# Mutating a nanobody against a MarR family regulator

The target is a DNA-binding MarR family transcriptional regulator from Actinoplanes.

Target sequence: MTTAVVPTPAGNLLSSSEEQFFNLFLSAAAAVHRRVSTDLVHDHSITLSDYRALRNLDVATDRRMRLQALADASFLSRSRISRMVRTFERRGFVQRERAEDDGRGWYVRLTPAGQSWLTYFEHSYAQSVRRHALSALDPAAVRAVTAAAQLLA

Starting nanobody, numbered sequentially along the chain: DVQLVESGGGLVQPGGSLRLSCVASGFTFRRNPMGWVRQAPGKGLEWVSYIFDNGDKHYADSVEGRFAISRDNAKNTLYLQMNRLKPEDTAVYYCAKEYPGPGASFFDDSGIAGQGTQVTVSS

The predicted pose of the binder on its target:
Amino acid sequence: MTTAVVPTPAGNLLSSSEEQFFNLFLSAAAAVHRRVSTDLVHDHSITLSDYRALRNLDVATDRRMRLQALADASFLSRSRISRMVRTFERRGFVQRERAEDDGRGWYVRLTPAGQSWLTYFEHSYAQSVRRHALSALDPAAVRAVTAAAQLLA
Amino acid sequence: DVQLVESGGGLVQPGGSLRLSCVASGFTFRRNPMGWVRQAPGKGLEWVSYIFDNGDKHYADSVEGRFAISRDNAKNTLYLQMNRLKPEDTAVYYCAKEYPGPGASFFDDSGIAGQGTQVTVSS
Repeated sequence: MTTAVVPTPAGNLLSSSEEQFFNLFLSAAAAVHRRVSTDLVHDHSITLSDYRALRNLDVATDRRMRLQALADASFLSRSRISRMVRTFERRGFVQRERAEDDGRGWYVRLTPAGQSWLTYFEHSYAQSVRRHALSALDPAAVRAVTAAAQLLA
Repeated sequence: DVQLVESGGGLVQPGGSLRLSCVASGFTFRRNPMGWVRQAPGKGLEWVSYIFDNGDKHYADSVEGRFAISRDNAKNTLYLQMNRLKPEDTAVYYCAKEYPGPGASFFDDSGIAGQGTQVTVSS
């Protein structure tokens, strides 16, 4: 039995196995993201980032978030999320509301129309995720990656 | 090829009514969400109403209570009944097969394929 306490060569440098893990982890995540986003753009003219931002709103309390919190949850800059929200608003997916608690700043709320569109997009999203991320993994692998990802979040 | 042919626009006085039609072809009409968008002079596209295959209907705040969207899947036709029209409703109205999210081009990726129908509300 071997516990994988990987010795650090010369102190703080990564081992070969640590470097391989990190490079593959990032490369796999990027490739899956790109392929799912490509499918969503083809099917619905939205990106995976668009879908995930709407999903973040859908699961939030009262289906609303402060604009900065939405940016943070979506891993996007303030300027990128602001542009996305403006486009969502023009399409009726979201509405901006004044923050009640300090009178300054804005909440972004997912509208009923946005909820209907998100539900409509979900079928293509699920098919794409299964095709590009899940089809190559057995259930034990999925559980292991999920557990690891939870520790890193 | 997707084709959308809008009709039913015209000149009407404030408080009047119009019924817009959109005949669709080139895709499975009954399975697609459909919608109306409009473009007022000098303005960008603005969503008006959506209808989904499960019967859900949504309206922009500016038209809710005055407009009614419907579809006839047997005729591949989308409708918009517009009542109590206001000068602010003056626009070219387009039907849309699917209304894409941010980052999509309105020209090629918006699902707007028709020429639109002009609605003018003036006294």

All structures and binding changes here are computed by a model that predicts and assesses each complex; none is measured.

## Step 1: Pro33Val and Phe52Tyr

In the starting nanobody, our first reference, Pro33 and Phe52 both rest against the target's Trp117 and Tyr120, and Phe52 also meets its Ser116. Predicted binding under Pro33Val and Phe52Tyr is severely impaired. The model finds no reliable placement for the variant, so contacts cannot tell us whether losing the rigid proline or adding a hydroxyl matters more. Neither mutation is kept.

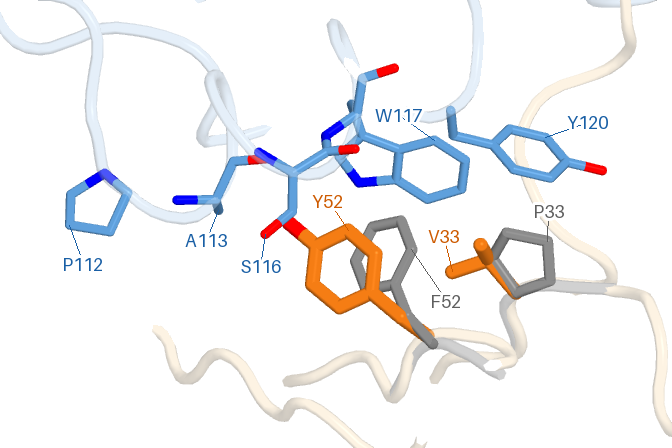
Phe52Tyr and Pro33Val laid onto the reference pose, with old side chains gray, new ones orange, and target residues, including Ser116, Trp117 and Tyr120, blue. Here and below, any dashes link polar atoms that lie close in one sampled model; the text follows the consensus of the predictions, so the two can differ.

## Step 2: His58Leu and Gly101Val

The binder's His58 lies against target Pro112, Ala113 and Ser116 and hydrogen-bonds to that serine, while Gly101 grazes target His44, Ser45 and Ile46. Together, the mutations greatly compromise predicted affinity and are dropped. No dependable pose emerges. Leucine cannot hydrogen-bond through its side chain and valine restricts a loop more than glycine, so either could be responsible.

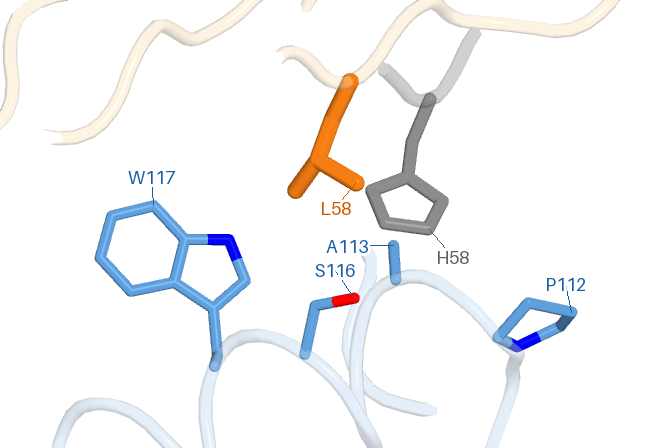
His58Leu beside target Pro112, Ala113, Ser116 and Trp117.

## Step 3: Pro33Ala, Phe52Tyr and Gly101Val

This step revisits binder Pro33 and Phe52, on the target's Trp117 and Tyr120, and binder Gly101, near its Ser45. In this variant, the modelled association is far weaker than in the reference, which stays. The pose is again uncertain, and since each position has only been changed in company, the loss cannot be assigned.

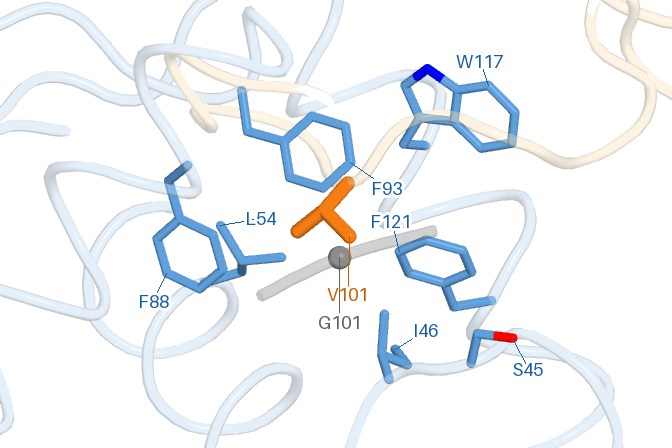
Gly101Val laid onto the reference pose, among target residues including Ser45, Ile46, Phe93 and Trp117.

## Step 4: Ser110Lys

The binder's Ser110 has no consistent contact with the target. Predicted binding under Ser110Lys is improved, and the variant becomes the reference.

The lysine finds no stable partner either, but the nanobody repositions. Its Phe106 now meets target Trp117 and its Phe107 meets target Arg91, while its Tyr99 leaves Arg91 and its Pro102 leaves target Thr87. The benefit of the longer, positively charged side chain therefore seems indirect.

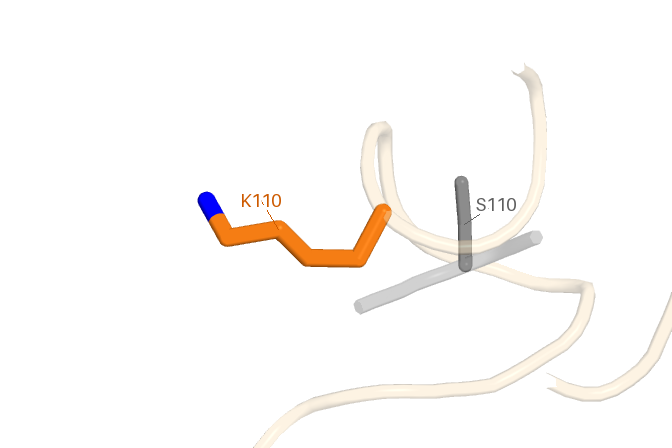
Ser110Lys, with the old binder laid onto the new pose and no target residue near enough to draw.

## Step 5: Phe52Met, Glu98Gln and Phe107Trp

In the reference, Phe52 covers target Ser116, Trp117 and Tyr120, Glu98 hydrogen-bonds to target His44, and Phe107 leans on target Arg90 and Arg91. The three mutations compromise computed affinity and are not kept.

Met52 retains the old contacts, but Gln98 only brushes target Trp117, and Trp107 has no lasting partner. Binder Asp61 also loses its hydrogen bond to target Gln95. New contacts from binder Arg31 and Asp53 to target Tyr120 apparently do not compensate.

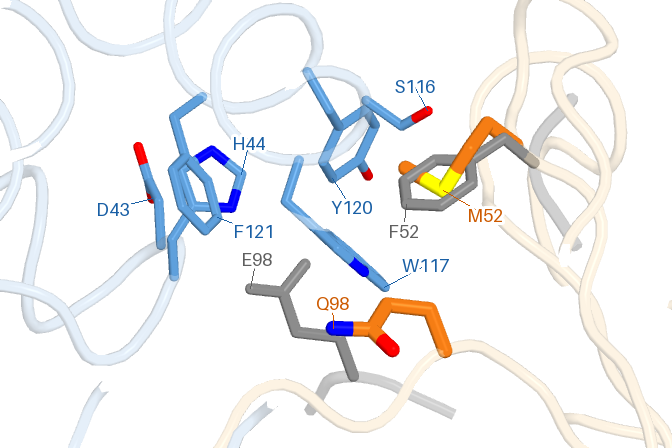
Phe52Met and Glu98Gln with target residues including His44, Ser116, Trp117 and Tyr120.

## Step 6: Pro102Leu

The binder's Pro102 just reaches target Val41 and His42. In the Pro102Leu variant, predicted binding is about as strong as in the reference, so proline stays.

Leu102 settles against target Thr87 and binder Tyr50 gains target Ala113, while binder Glu98 loses both its packing and its hydrogen bond with target His44. The added nonpolar contact may offset that loss.

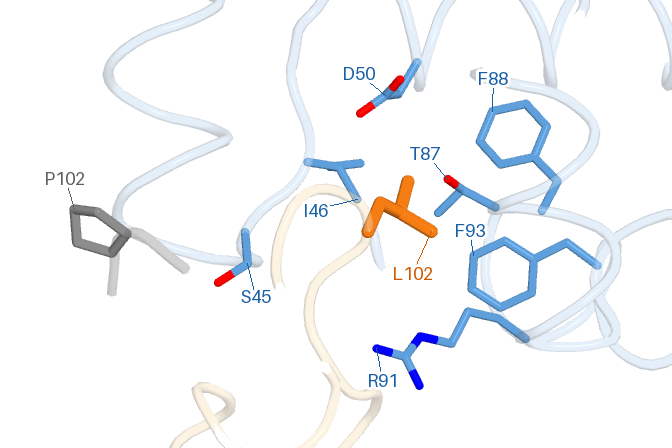
Pro102Leu, with the old binder laid onto the new pose, near target Asp50, Thr87, Phe88 and Arg91.

## Step 7: Phe52His, Asp56Tyr and His58Phe

All three binder residues meet target Ser116: Phe52 packs against it, and Asp56 and His58 hydrogen-bond to it. Computed binding under these mutations is sharply impaired, and the reference stands. The variant cannot be placed with confidence. Bulky rings at 56 and 58 might crowd the serine, and histidine at 52 offers the neighboring target aromatics a more polar face.

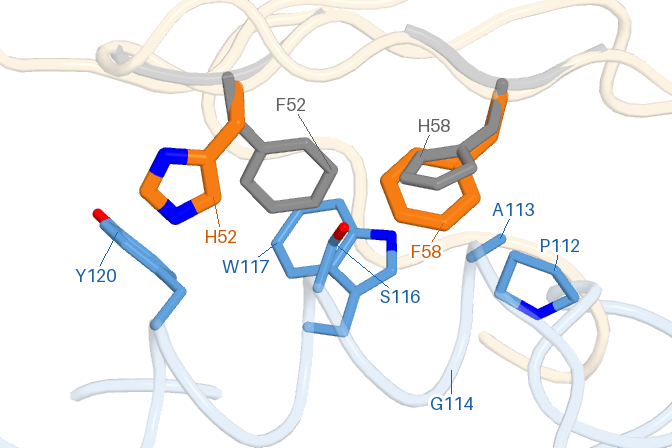
His58Phe and Phe52His laid onto the reference pose, by target Pro112, Ser116, Trp117 and Tyr120.

## Step 8: Glu98Leu

The binder's Glu98 touches and hydrogen-bonds to target His44. The Glu98Leu mutation compromises predicted affinity and is discarded.

Leu98 rests on target Trp117 instead, and binder Phe106 loses its contact with that ring. This site appears to prefer a carboxylate to a hydrocarbon. The His44 bond is probably not the whole explanation, however, because step 6 loses it at no net cost.

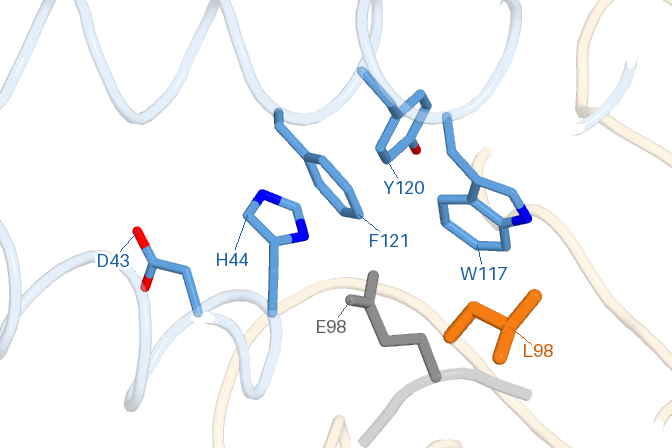
Glu98Leu with target Asp43, His44, Trp117, Tyr120 and Phe121.

## Step 9: His58Arg

The binder's His58 fits against target Pro112, Ala113 and Ser116, hydrogen-bonding to the last. In the His58Arg variant, the modelled interaction is far weaker than in the reference, so histidine stays.

There is no trustworthy pose to inspect, but this time a single mutation accounts for the loss. A long, charged arginine probably fits poorly where a compact ring lies against small residues of a helix.

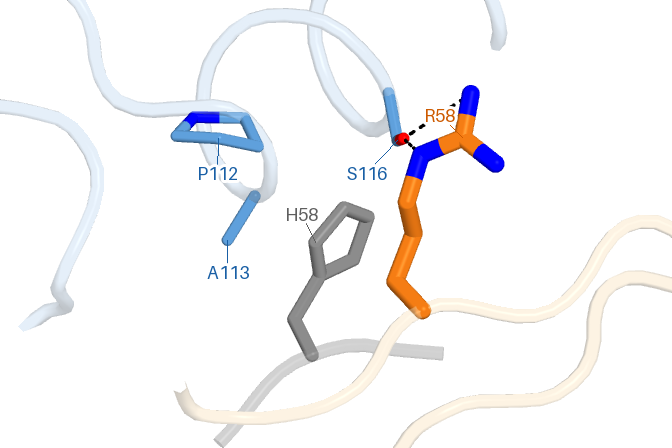
His58Arg beside target Pro112, Ala113 and Ser116.

## Step 10: Pro33Leu, His58Phe and Pro102Arg

On the binder, Pro33 contacts target Trp117 and Tyr120, His58 bonds to target Ser116, and Pro102 skims target Val41 and His42. Predicted binding under these mutations is impaired, and none is carried forward.

Leu33 and Phe58 keep the packing partners of their predecessors, Arg102 hardly reaches target His42, and binder Glu98 stops packing against target His44. Phenylalanine supplies a ring without the hydrogen bond to Ser116, which may explain part of the decline.

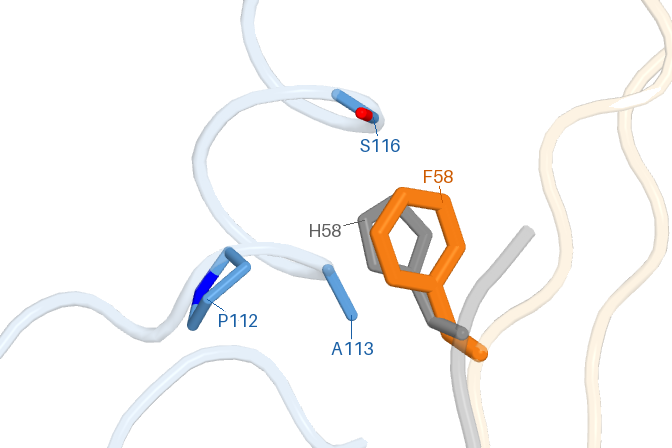
His58Phe beside target Pro112, Ala113 and Ser116.

## Step 11: Tyr99Thr and Pro100Phe

These binder loop residues make only glancing contacts, Tyr99 with target Ser45 and Pro100 with target His42 and Asp43. The mutations boost predicted affinity, and both join Lys110 in the reference.

The pose shifts. Thr99 nestles against target Phe93, Trp117 and Phe121, while Phe100 lies against target Arg91 and hydrogen-bonds to it through its own backbone. Binder Trp47 gains a backbone-to-backbone bond with target Arg90 and contact with Ala113, and binder Glu98 bonds to target Tyr120. In exchange, binder Glu98, Phe106 and Phe107 stop packing against target His44, Trp117 and Arg91, respectively.

A small branched residue plausibly fits the aromatic cluster better than tyrosine, and a phenyl ring suits arginine's long side chain, though neither mutation is tested alone.

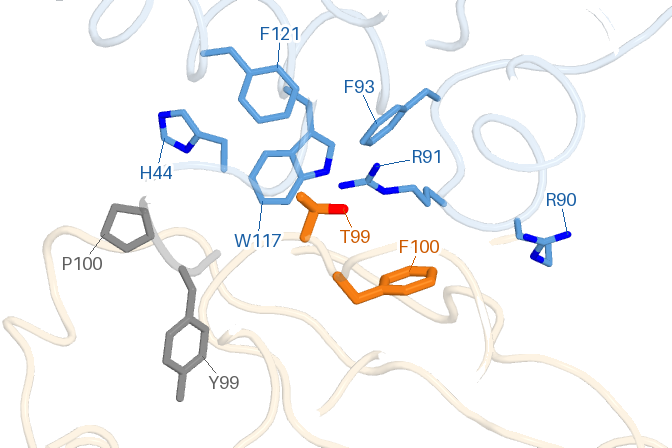
Tyr99Thr and Pro100Phe, with the old binder laid onto the new pose, by target Arg91, Phe93, Trp117 and Phe121.

## Step 12: Pro33Gly, Thr99Ile and Gly103Tyr

Binder Pro33 and Thr99 both touch the aromatics around target Trp117, whereas Gly103 has no regular partner. In this variant, computed binding is much weaker than in the reference, which is retained. With no credible pose, we can only suspect added flexibility at 33, crowding at 99 or an altered loop shape at 103.

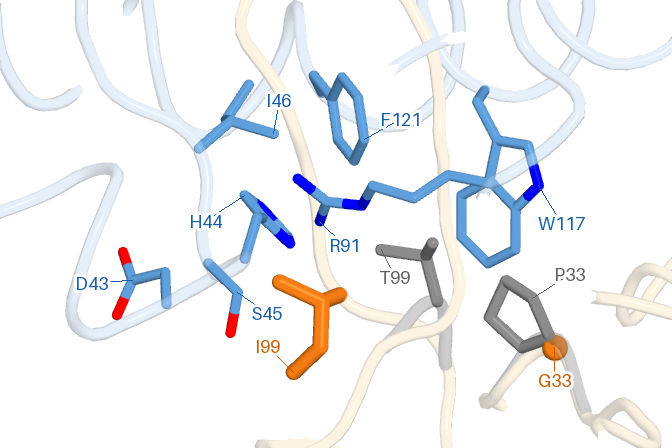
Thr99Ile and Pro33Gly laid onto the reference pose, near target His44, Arg91, Trp117 and Phe121.

## Step 13: Pro33Asn, Thr99Ser and Phe100Gly

Binder Pro33 and Thr99 sit on the target's aromatic patch, and Phe100 holds the target's Arg91. Predicted binding under these mutations is heavily impaired, and all are rejected.

Asn33 stays on target Trp117 and Tyr120, but the nanobody moves, leaving Ser99 and Gly100 in faint contact around target His42 and Asp43. Binder Phe52 and Asp53 pick up Tyr120 as binder Glu98 loses it. Removing a methyl group and a phenyl ring likely leaves the loop too little nonpolar surface to anchor it.

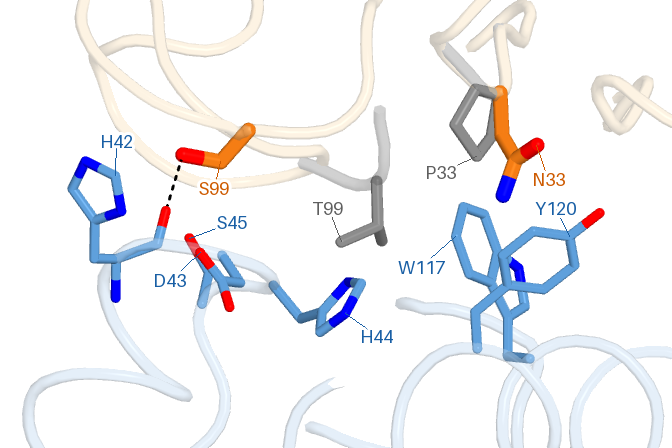
Thr99Ser and Pro33Asn, with the old binder laid onto the new pose, near target His42, Asp43, Trp117 and Tyr120.

## Step 14: Tyr50Asn, Glu98Asp and Asp109Glu

The binder's Tyr50 bonds to the backbone of target Arg91 and touches Trp117. Its Glu98 bonds to target His44 and Tyr120, while its Asp109 has no persistent contact. The mutations severely compromise modelled affinity and are dropped. The pose is unresolved, but the shorter side chains at 50 and 98 may fail to reach their partners, even though aspartate conserves the charge.

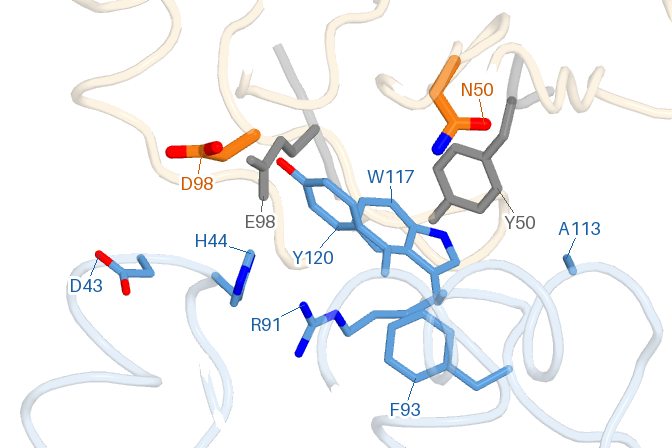
Glu98Asp and Tyr50Asn with target residues including His44, Arg91, Trp117 and Tyr120.

## Step 15: His58Leu, Thr99Gln and Pro102Glu

In the reference, His58 bonds to target Ser116, Thr99 meets the target's aromatic cluster, and Pro102 rests on target Thr87. The variant's predicted hold on the target is far weaker, and the reference stands. No convincing pose is found. His58Leu also features in the loss at step 2, but a longer polar residue at 99 or a new charge at 102 could contribute.

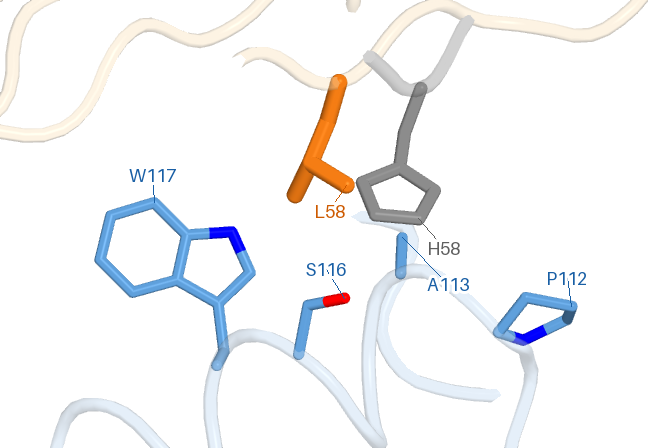
His58Leu with target Pro112, Ala113, Ser116 and Trp117.

## Step 16: Asp56Thr

The binder's Asp56 now only grazes target Ser116. Predicted binding under Asp56Thr is essentially preserved, and the reference is unchanged.

Thr56 touches the serine just as lightly, suggesting that the charge here matters little. Elsewhere, binder Lys110 gains a hydrogen bond to the backbone of target His42, and binder Thr99 loses target Phe121.

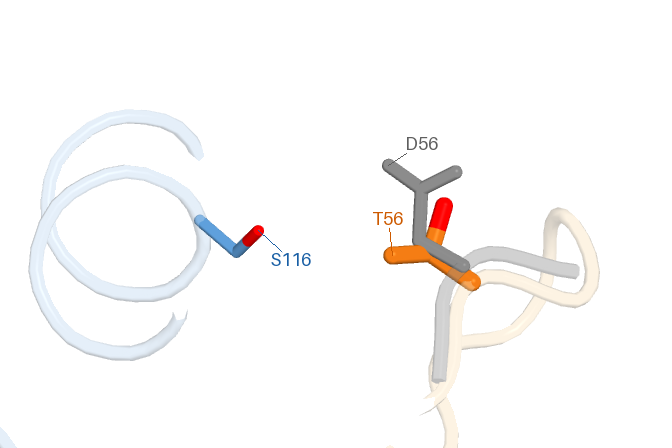
Asp56Thr beside target Ser116.

## Step 17: Asp56Thr, Phe106Pro and Gly111Asn

Binder Asp56 lies at the edge of target Ser116, and neither Phe106 nor Gly111 steadily engages the target. The three mutations boost computed affinity and enter the reference.

The new residues touch little: Thr56 brushes Ser116, Asn111 brushes target Ser45, and Pro106 has no firm contact. The changes at binder Lys110 and Thr99 from step 16 recur. In addition, binder Phe52 regains target Tyr120, and the backbone of binder Pro102 bonds to target Arg90. Since Asp56Thr alone is neutral, the gain probably involves Pro106, Asn111 or both, perhaps by restricting the loop's shape.

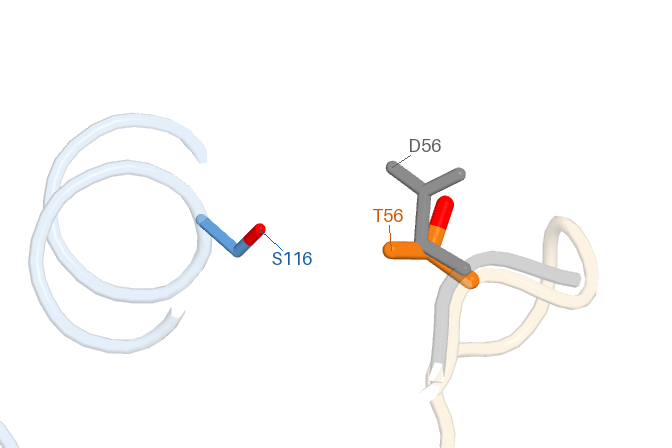
The Asp56Thr mutation of this variant, next to target Ser116.

## Step 18: Pro33Gly, Thr99Tyr and Phe100Pro

On the binder, Pro33 meets target Trp117 and Tyr120, Thr99 meets target Phe93 and Trp117, and Phe100 holds target Arg91. In this variant, predicted binding is far weaker than in the reference, which stays. The model cannot settle on a pose. Undoing step 11 probably costs something, but earlier designs dock with Tyr99 and Pro100, so Gly33 or the changed loop context may add to the loss.

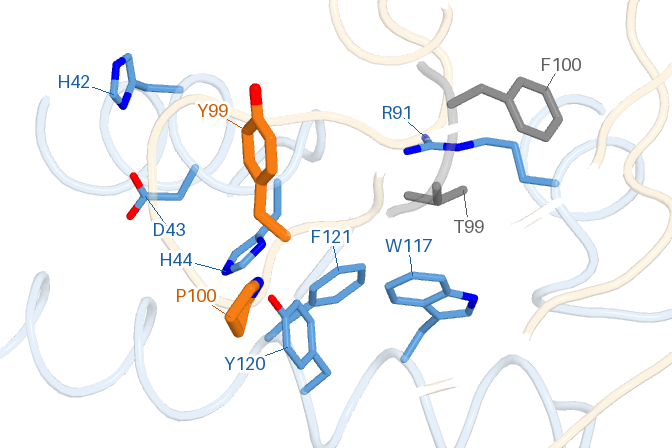
Thr99Tyr and Phe100Pro laid onto the reference pose, near target His44, Arg91, Trp117 and Tyr120.

## What this target wants from a binder

The best design is that of step 17, which carries Asp56Thr, Tyr99Thr, Pro100Phe, Phe106Pro, Ser110Lys and Gly111Asn. It is predicted to bind far better than the starting nanobody, with a confidently modelled interface.

Final sequence: DVQLVESGGGLVQPGGSLRLSCVASGFTFRRNPMGWVRQAPGKGLEWVSYIFDNGTKHYADSVEGRFAISRDNAKNTLYLQMNRLKPEDTAVYYCAKETFGPGASPFDDKNIAGQGTQVTVSS

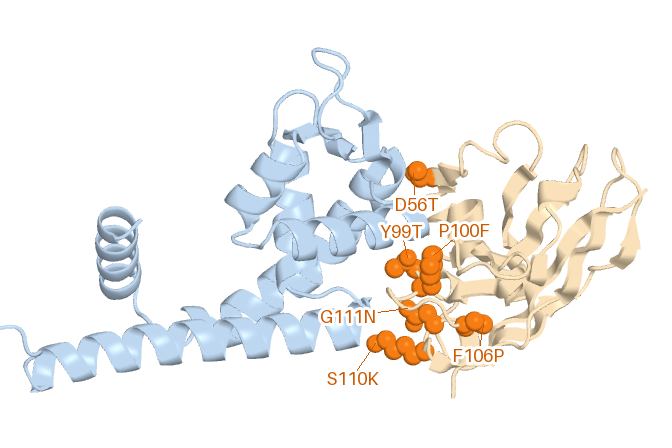
The final complex, with the target pale blue, the binder pale orange, and side chains that differ from the start as orange spheres.

The predictions favor a binder that covers the target's Trp117 and Tyr120 with Pro33 and Phe52, and places a compact Thr99 against its Phe93 and Trp117. Around target Arg90 and Arg91, they favor the binder's aromatic Trp47, Tyr50 and Phe100, which combine packing with hydrogen bonds involving the backbone. Polar positions call for a particular shape and reach: a small hydrogen-bonding ring, His58, for target Ser116, and a long carboxylate, Glu98, for target His44 and Tyr120. Binder Asp61, Pro102 and Lys110 add bonds to target Gln95, Arg90 and His42, respectively, and loop residues with little direct contact can also matter.

The clearest mutations to avoid are His58Arg and Glu98Leu, each of which lowers predicted binding on its own. The predictions also disfavor replacing the binder's Pro33, Phe52 or Thr99, or shortening its side chains at 50, 98 and 100, although that evidence comes only from combined mutations.